Designing a nanobody against a RelE family toxin

A surface rich in alanine poses a chemical problem: its small methyl groups offer little to grip and no side-chain hydrogen bonds. The site here, on the RelE family toxin of a toxin-antitoxin system from Nocardioidaceae, is such a surface. Its helices mix alanines with larger hydrophobic residues and glutamates, beside a loop near the N-terminus. A binder has to cover the nonpolar parts while accommodating the charges.

Target sequence: MKTEPHISGSAQNDIAHALEWSFETFGAAAEARYAALVAAAIAHAAQGPDGLGFKKRAELPGDVLSWHLSQSIMHSAGGRVRKPRHVLICRWVGDQLQVARLLHEVQDPALNFDPTTDWA

Starting nanobody (VHH): QVQLQESGGGSVQAGGSLTLSCAASGYLVILFSKGWFRQAPGKENEGVAAISGATGRTTYADSVKGRFTISRDNAKDTVYLRMNSLKPEDTAIYYCASGFAASLDSGEYDYWGQGTQVTVSS

The predicted pose of the binder on its target:
């Protein structure tokens, strides 16, 4: 990877909310494992735009991709997260991966992603 | 791949104050939690304070509650430990550590700084 990924303010908030829920529900060890998985997934996705975990999101404006955290379970250090439920909403700008959101898999991106603000 | 550099250590008289800084760099460092640990001569490494990278949640050792404050500046990837009402018992080498858990357990941390000396005299 040549350029460090950009994690937007919206994505940072999403990550914080997911980790808060994990802590409240399963405790600090579970929170730490999920944080490690999120970091590993961003790093895994950032290896290149031809990664097998990318799914084109043609229903969204632009060249938006998604990457389900389950694609990266084997890339996480420490304890394994058994059934991750979140999806990164991403795009490539040149050689930089940009992450706009971390959405729960049941959330419809068309209703939960704003392309005018969520990339910042 | 995270690197940590402490600064701000020094000597003060009891009742004084110091602020330690931990500058972090590395891949995706904004997602990492940070902790402060200390080790006095002849004593075990002791967790002092920790802050979650993602949520900002803090935790403190009972011995420093009300006197020490951990905080962060994500724009600078820097974590601070503001130490007030210092006691001779606070004399130690202070280490910054980074990992995914905001914990006082040193085993939860993967990356460690070089340490900075804090000396509190009577």
């Amino acid at each position: 990877m040549k350029t460090e990924p950009h994690i937007s303010g919206s994505a940072q908030n999403d990550i914080a909310h997911a980790l808060e829920w994990s802590f409240e529900t399963f405790g600090a060890a579970a929170e730490a494992r999920y944080a490690a998985l999120v970091a590993a997934a961003i790093a895994h996705a950032a290896q290149g735009p031809d990664g097998l975990g990318f799914k084109k999101r043609a229903e969204l404006p632009g060249d938006v991709l998604s990457w389900h955290l389950s694609q990266s379970i084997m890339h996480s250090a420490g304890g394994r997260v058994r059934k991750p439920r979140h999806v990164l909403i991403c795009r490539w700008v040149g050689d930089q991966l940009q992450v706009a959101r971390l959405l729960h898999e049941v959330q419809d991106p068309a209703l939960n992603f704003d392309p005018t603000t969520d990339w910042a | 791949q995270v690197q940590l550099q402490e600064s701000g250590g020094g000597s003060v008289q009891a009742g004084g104050s110091l602020t330690l800084s931990c500058a972090a760099s590395g891949y995706l460092v904004i997602l990492f939690s940070k902790g402060w640990f200390r080790q006095a001569p002849g004593k075990e490494n002791e967790g002092v304070a920790a802050i979650s990278g993602a949520t900002g949640r803090t935790t403190y050792a009972d011995s420093v509650k009300g006197r020490f404050t951990i905080s962060r500046d994500n724009a600078k990837d820097t974590v601070y430990l503001r130490m007030n009402s210092l006691k001779p018992e606070d004399t130690a080498i202070y280490y910054c550590a980074s990992g995914f858990a905001a914990s006082l357990d040193s085993g939860e941390y993967d990356y460690w700084g070089q340490g900075t000396q804090v000396t509190v005299s009577s």

Residues are numbered sequentially along each chain, not by an antibody scheme. All structures and binding effects described here are computed, not measured.

The binder starts with all three of its binding loops engaged. In CDR1, Y27, L28 and L31 cover the target's N-terminal loop and neighbouring helical residues. In CDR2, T55 rests on target A16 and E20, while R57 lies against target F23 and forms a salt bridge with target E31. In CDR3, F100 covers target A32, A35, A36 and A39. Each step mutates the best design so far and is compared with it.

Step 1. L31S+S52R+T55L gives a large predicted loss. The variant has no reliable pose, so only the old contacts can guide us. Binder L31 sits against target I7, I15 and A39, a nonpolar patch that a small, polar serine would cover poorly. That is a plausible cause, but the two CDR2 mutations cannot be separated from it. The starting design stays.

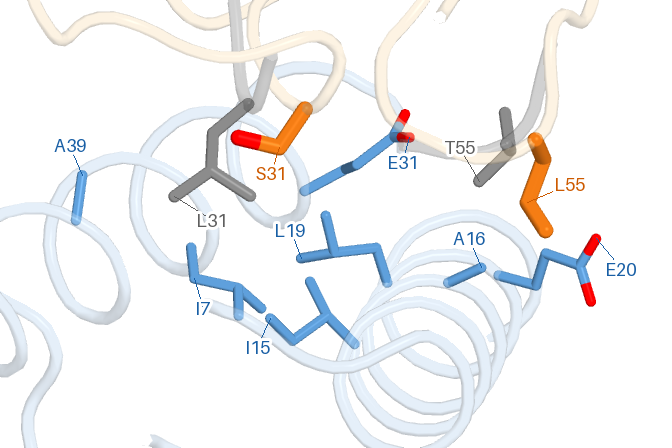
L31S and T55L, with the variant laid onto the earlier pose near target I7, I15, E20 and A39; in the close-ups, old side chains are gray, new ones orange and target residues blue. Only one of the repeated predictions is pictured each time, with dashes for its possible hydrogen bonds; the discussion ignores those that don't recur across predictions.

Step 2. A54L+F100Y+D105N is predicted to improve binding. Binder A54 only grazes the target, whereas leucine reaches far enough to nestle against target Q12, I15 and A16. Y100 covers the same alanines as F100, and position 105 makes no lasting contact with either residue. The added packing at 54 is the most visible explanation, though it is not tested alone. All three mutations are carried forward.

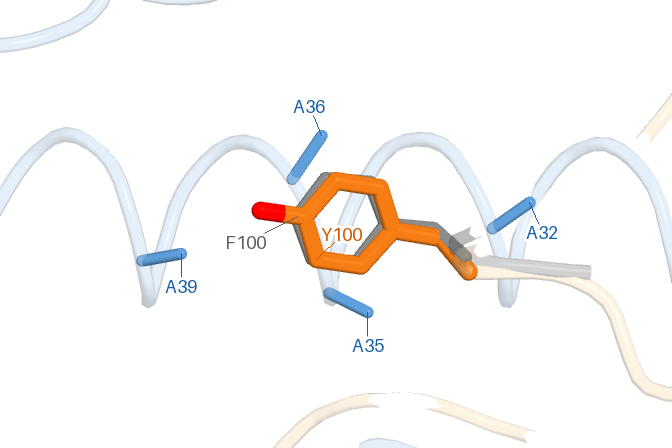
F100Y beside target A32, A35, A36 and A39.

Step 3. With L28M, predicted binding is essentially unchanged. The binder's methionine keeps the backbone hydrogen bond to target E4 and the packing on target A39 and I42, while trading target P5 for I7 and A43. A flexible hydrophobic chain of similar size can apparently stand in for leucine. With no advantage to the change, L28 stays.

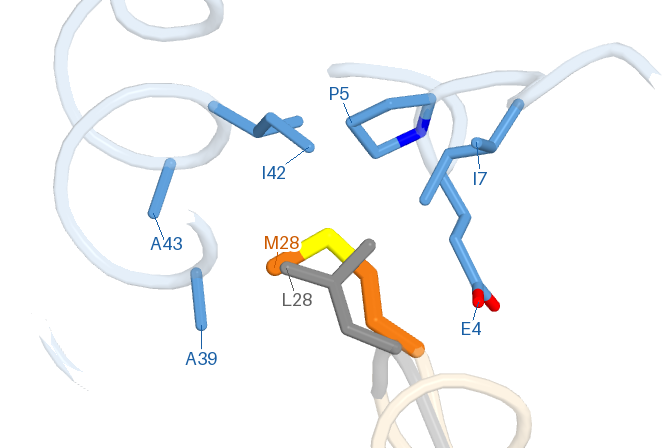
L28M among target E4, P5, I7, A39, I42 and A43.

Step 4. G26S+L54F+R57Q+Y100F sharply reduces predicted affinity. No dependable pose emerges. Glutamine lacks the charge that lets binder R57 pair with target E31, and a rigid ring at 54 may not fit where leucine meets target Q12, I15 and A16. Either could matter, as could the other two mutations, and none is kept.

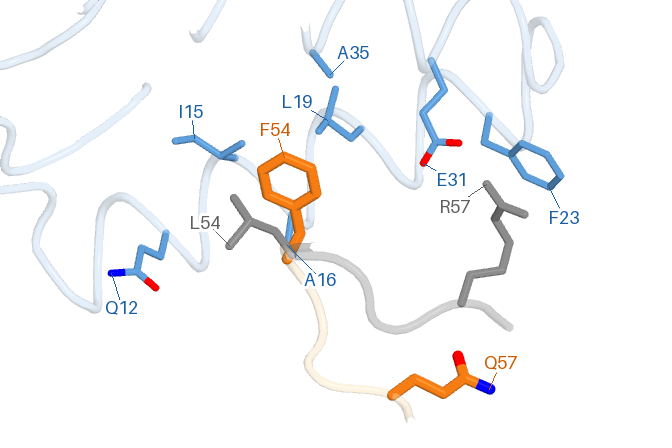
L54F and R57Q near target Q12, I15, A16, F23 and E31.

Step 5. L28H is predicted to be very harmful. The backbone hydrogen bond to target E4 survives, and histidine touches target P5, I7 and I42, though no longer A39. Because so much contact remains, the likely problem is its chemistry: a polar ring sits among nonpolar side chains that cannot replace the water it gives up. Leucine is retained.

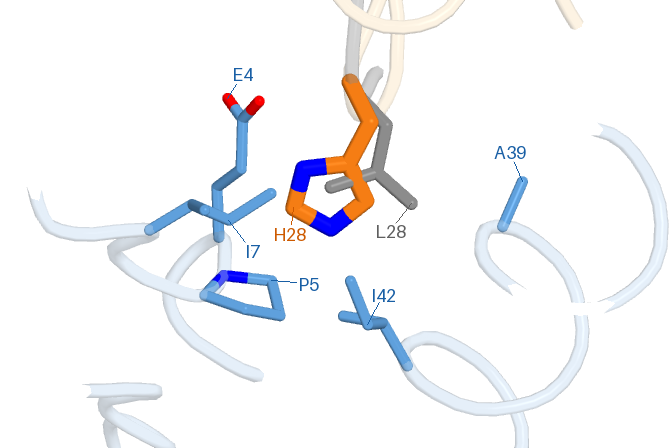
L28H with target E4, P5, I7, A39 and I42.

Step 6. A102V brings a predicted gain. The CDR3 alanine has no persistent target contact, and valine merely brushes target E31, while binder L28 loses its contact with target A39. These contacts do not explain the improvement. The branched side chain might steady the loop, but that is conjecture. V102 joins the best design so far.

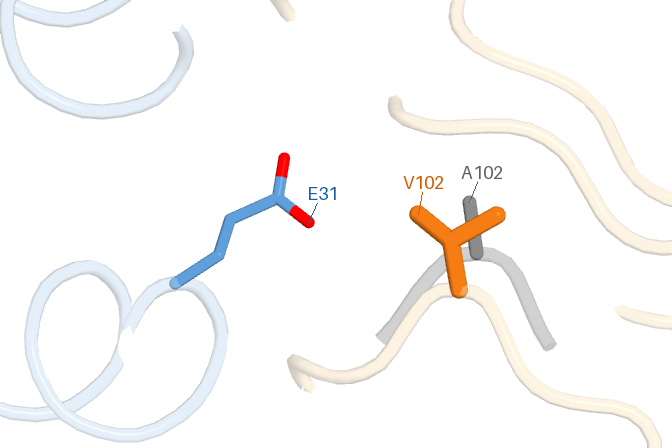
A102V near target E31.

Step 7. For L28Y+L54Y+V102I, predicted binding is greatly reduced. The modelling settles on no trustworthy pose. Binder L28, against target P5 and I42, and binder L54, against target Q12, I15 and A16, both give way to larger rings bearing hydroxyls. Crowding at either site is a reasonable guess, although the mutation at 102 may contribute. The variant is dropped.

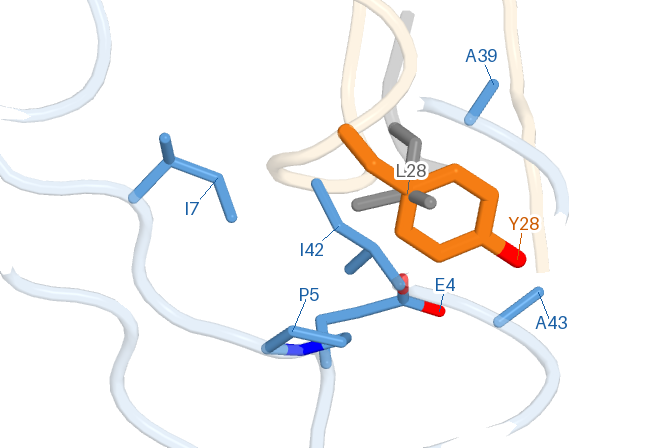
L28Y near target E4, P5, I7, A39, I42 and A43.

Step 8. T55F+Y100Q+A101I is predicted to impair binding. Binder F55 leaves target A16 but reaches F23 and E31, and binder I101 settles onto target A32. Glutamine at 100, however, abandons target A35, A36 and A39 and only skims target A77. Uncovering those alanines may outweigh the new packing, since a broad aromatic face suits exposed methyl groups better than a polar amide does. The step 6 design stands.

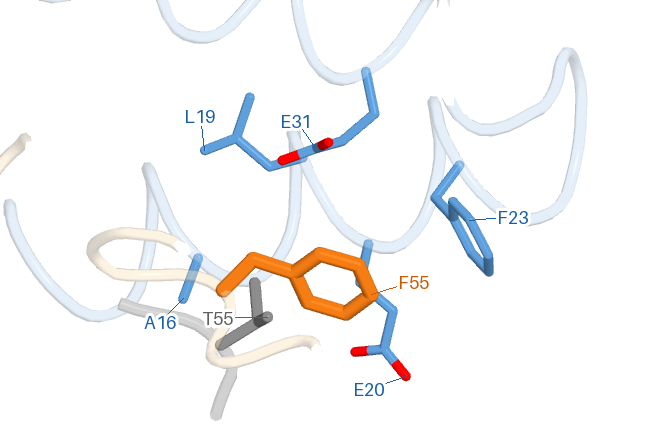
T55F beside target A16, L19, E20, F23 and E31.

Step 9. A large predicted loss follows L28I+I30G+Y100F. Binder F100 covers the same alanines as tyrosine, which points suspicion toward CDR1. There, I28 touches target A39 but loses P5, I42 and the hydrogen bond to E4, which binder Y27 takes over. Binder G30 gives up light contact with target I7 and Q12, and binder L31 leaves target A39. Branching near the backbone at 28, or glycine's flexibility at 30, may rearrange the loop. Nothing is carried forward.

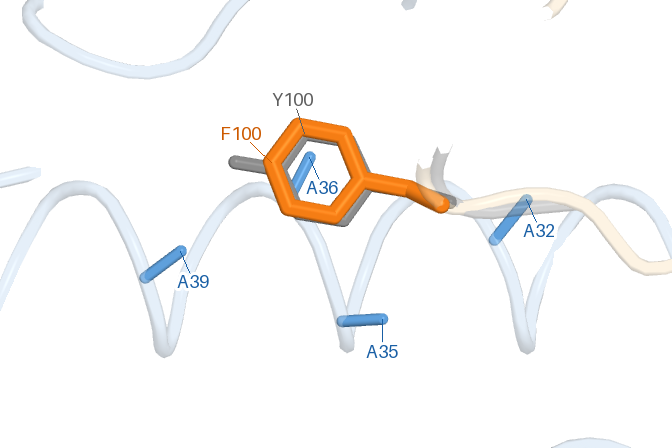
Y100F over target A32, A35, A36 and A39.

Step 10. S106P is predicted to be harmless, with no clear benefit. Neither serine nor proline at this CDR3 position makes sustained contact with the target. Proline restricts the backbone, and the loop appears to tolerate that here. The best design so far remains that of step 6.

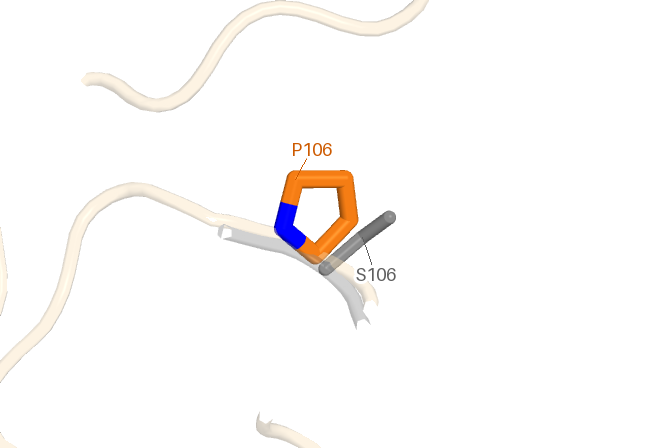
S106P, with no target residue close enough to be drawn.

Step 11. Predicted affinity decreases steeply with G26D+L28G+L31A. None of the three new residues holds a contact, and the pose shifts. Binder F32 moves onto target A35, V38 and A39, while binder Y27 comes away from target P5 and A43. Stripping down both leucines probably removes the hydrophobic bulk that seats CDR1, and aspartate at 26 could also be repelled by target E4. These mutations are discarded.

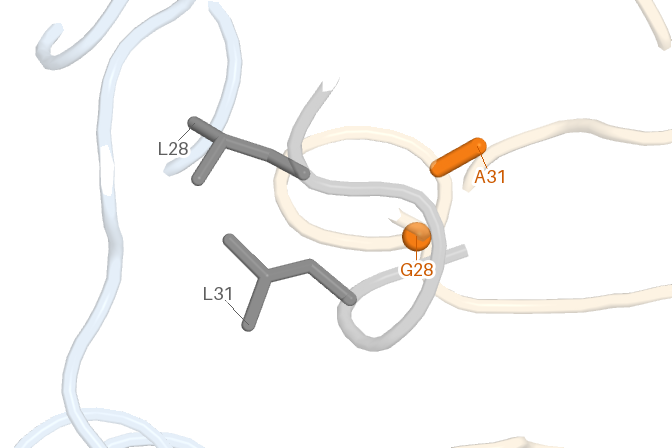
L28G and L31A, with the old binder laid onto the new pose and no target residue close enough to be drawn.

Step 12. L28R on its own causes a large predicted loss. Arginine loses the hydrogen bond to target E4 and the packing on P5 and I42, retaining only a glancing contact with target A43. The effect spreads: binder L31 leaves target I7, and binder T55 leaves target L19. A long, charged side chain seems ill suited to this nonpolar spot, even with a glutamate nearby. L28 stays.

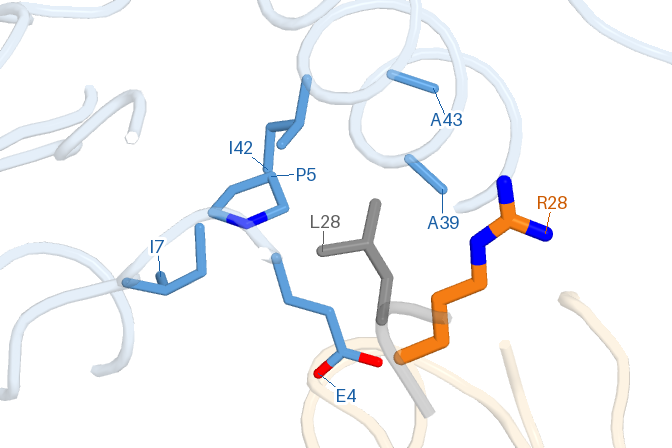
L28R near target E4, P5, I7, A39, I42 and A43.

Step 13. L28M+I30A+R57N+A101N is predicted to impair binding severely. The binder adopts a different pose. Its N57 hydrogen bonds to target E4 and the K2 backbone, far from the old partners F23 and E31, while its M28 lands on target L19 and its N101 bonds to the target I7 backbone. The new hydrogen bonds apparently do not replace the original interface. Since L28M alone is neutral in step 3, the other mutations are likelier causes. The variant is set aside.

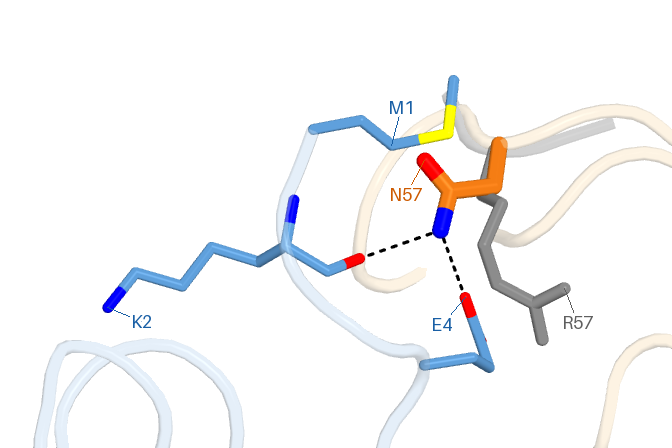
R57N with target M1, K2 and E4, the old binder laid onto the new pose.

Step 14. With L28S+Y100S+A101L, predicted binding is again much reduced. No convincing pose is found. Serines replace both the binder leucine on target P5 and I42 and the binder tyrosine on target A35, A36 and A39. Losing nonpolar cover in two loops at once could account for the result, while the part played by L101 is unknown. The step 6 design is kept.

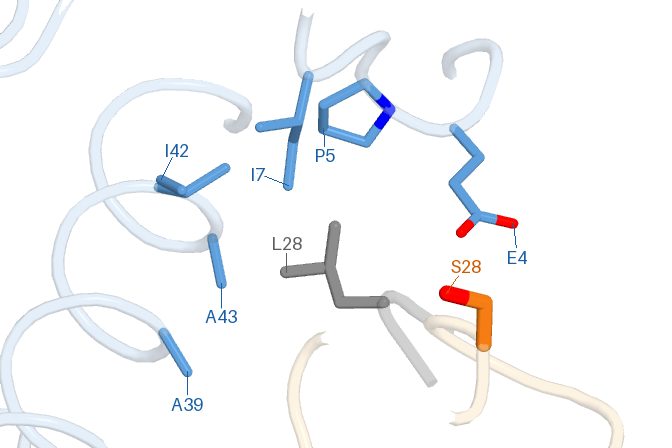
L28S, with the variant laid onto the earlier pose near target E4, P5, I7, A39, I42 and A43.

Step 15. G26S+L31F+T55H produces a large predicted loss. Binder F31 keeps target I7 and exchanges A39 for I15, while binder H55 gains a hydrogen bond to target E31 but leaves A16 and L19. Binder L28, although not mutated, loses target P5 and its bond to E4. The bulkier ring at 31 may push CDR1 out of place, but this step cannot single it out. None of the three is retained.

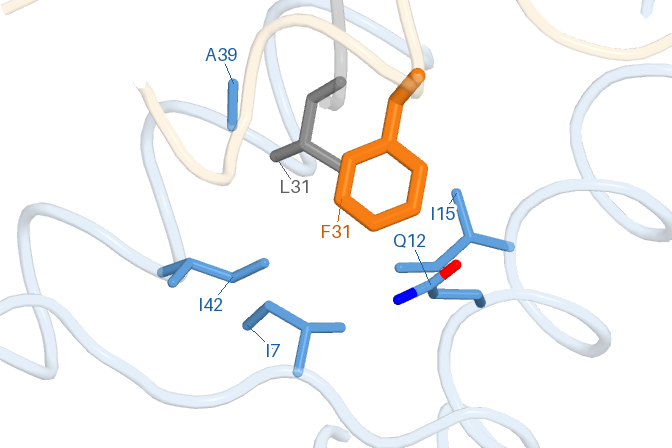
L31F among target I7, Q12, I15, A39 and I42.

Step 16. A101T lowers predicted affinity. Threonine, like alanine, makes only faint contact with target A32, so the contacts offer no explanation. Its branching next to the backbone might disturb the shape of CDR3. The binder keeps A101.

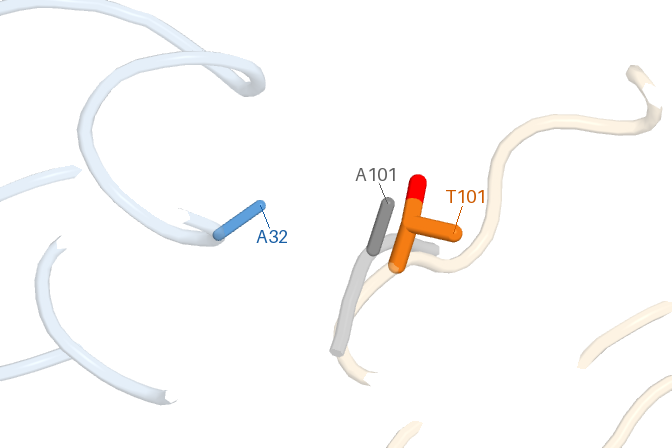
A101T next to target A32.

Step 17. F32R+S52R+A101E+S106P is predicted to be helpful. Binder R52 lies along target L19 and joins R57 in pairing with target E31, suiting a spot where a nonpolar side chain adjoins a negative charge. Binder E101 packs against target A28 and A32, presumably through its methylene groups. Binder R32 and P106 make no lasting contact. Binder L28 and L31 extend their packing, while L54 loses target A16 and T55 loses target L19. No mutation can take sole credit, but S52R also appears in step 1, so it is not harmful in every setting. All four are carried forward.

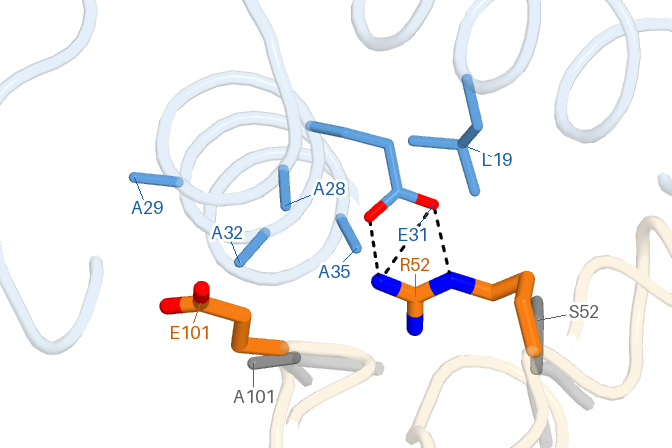
A101E and S52R with target L19, A28, A29, E31, A32 and A35.

The step 17 design is the best overall, with a large predicted gain over the start and a confidently modelled interface. It carries F32R+S52R+A54L+F100Y+A101E+A102V+D105N+S106P.

Final nanobody: QVQLQESGGGSVQAGGSLTLSCAASGYLVILRSKGWFRQAPGKENEGVAAIRGLTGRTTYADSVKGRFTISRDNAKDTVYLRMNSLKPEDTAIYYCASGYEVSLNPGEYDYWGQGTQVTVSS

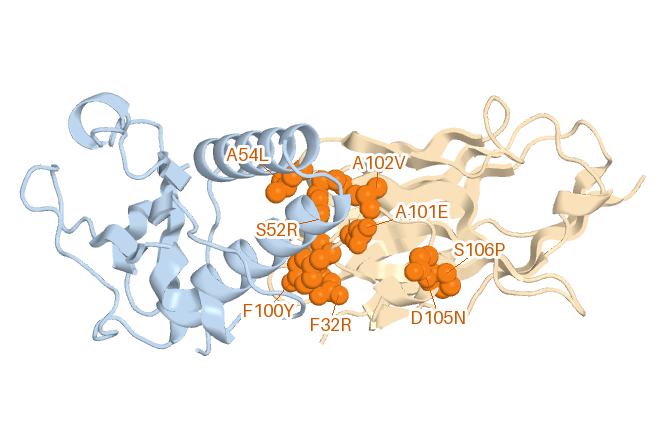
The whole final complex, with the target pale blue, the binder pale orange and the side chains that differ from the start as orange spheres.

The predictions favor a binder that covers this target's nonpolar surface closely and meets target E31 with positive charge. In CDR1, Y27 lies on target E4, P5 and A43, and the leucines at 28 and 31 cover target P5, I7, I15, V38, A39 and I42. Position 28 has the clearest requirement: leucine or methionine, with its backbone bonded to target E4. In CDR2, the favored arrangement is leucine at 54 against target Q12 and I15, threonine at 55 on target A16 and E20, and arginines at 52 and 57, which rest on target L19 and F23 while pairing with E31. In CDR3, it is an aromatic ring at 100 across the target's alanines, glutamate at 101 against target A28 and A32, and valine at 102, whose predicted benefit is unexplained.

The predictions argue directly against histidine or arginine at binder position 28 and threonine at 101. More tentatively, because the evidence comes from combined mutations, they disfavor shrinking the CDR1 leucines, placing aromatic rings at 28, 31, 54 or 55, removing the charge at 57, and replacing the ring at 100 with a polar side chain.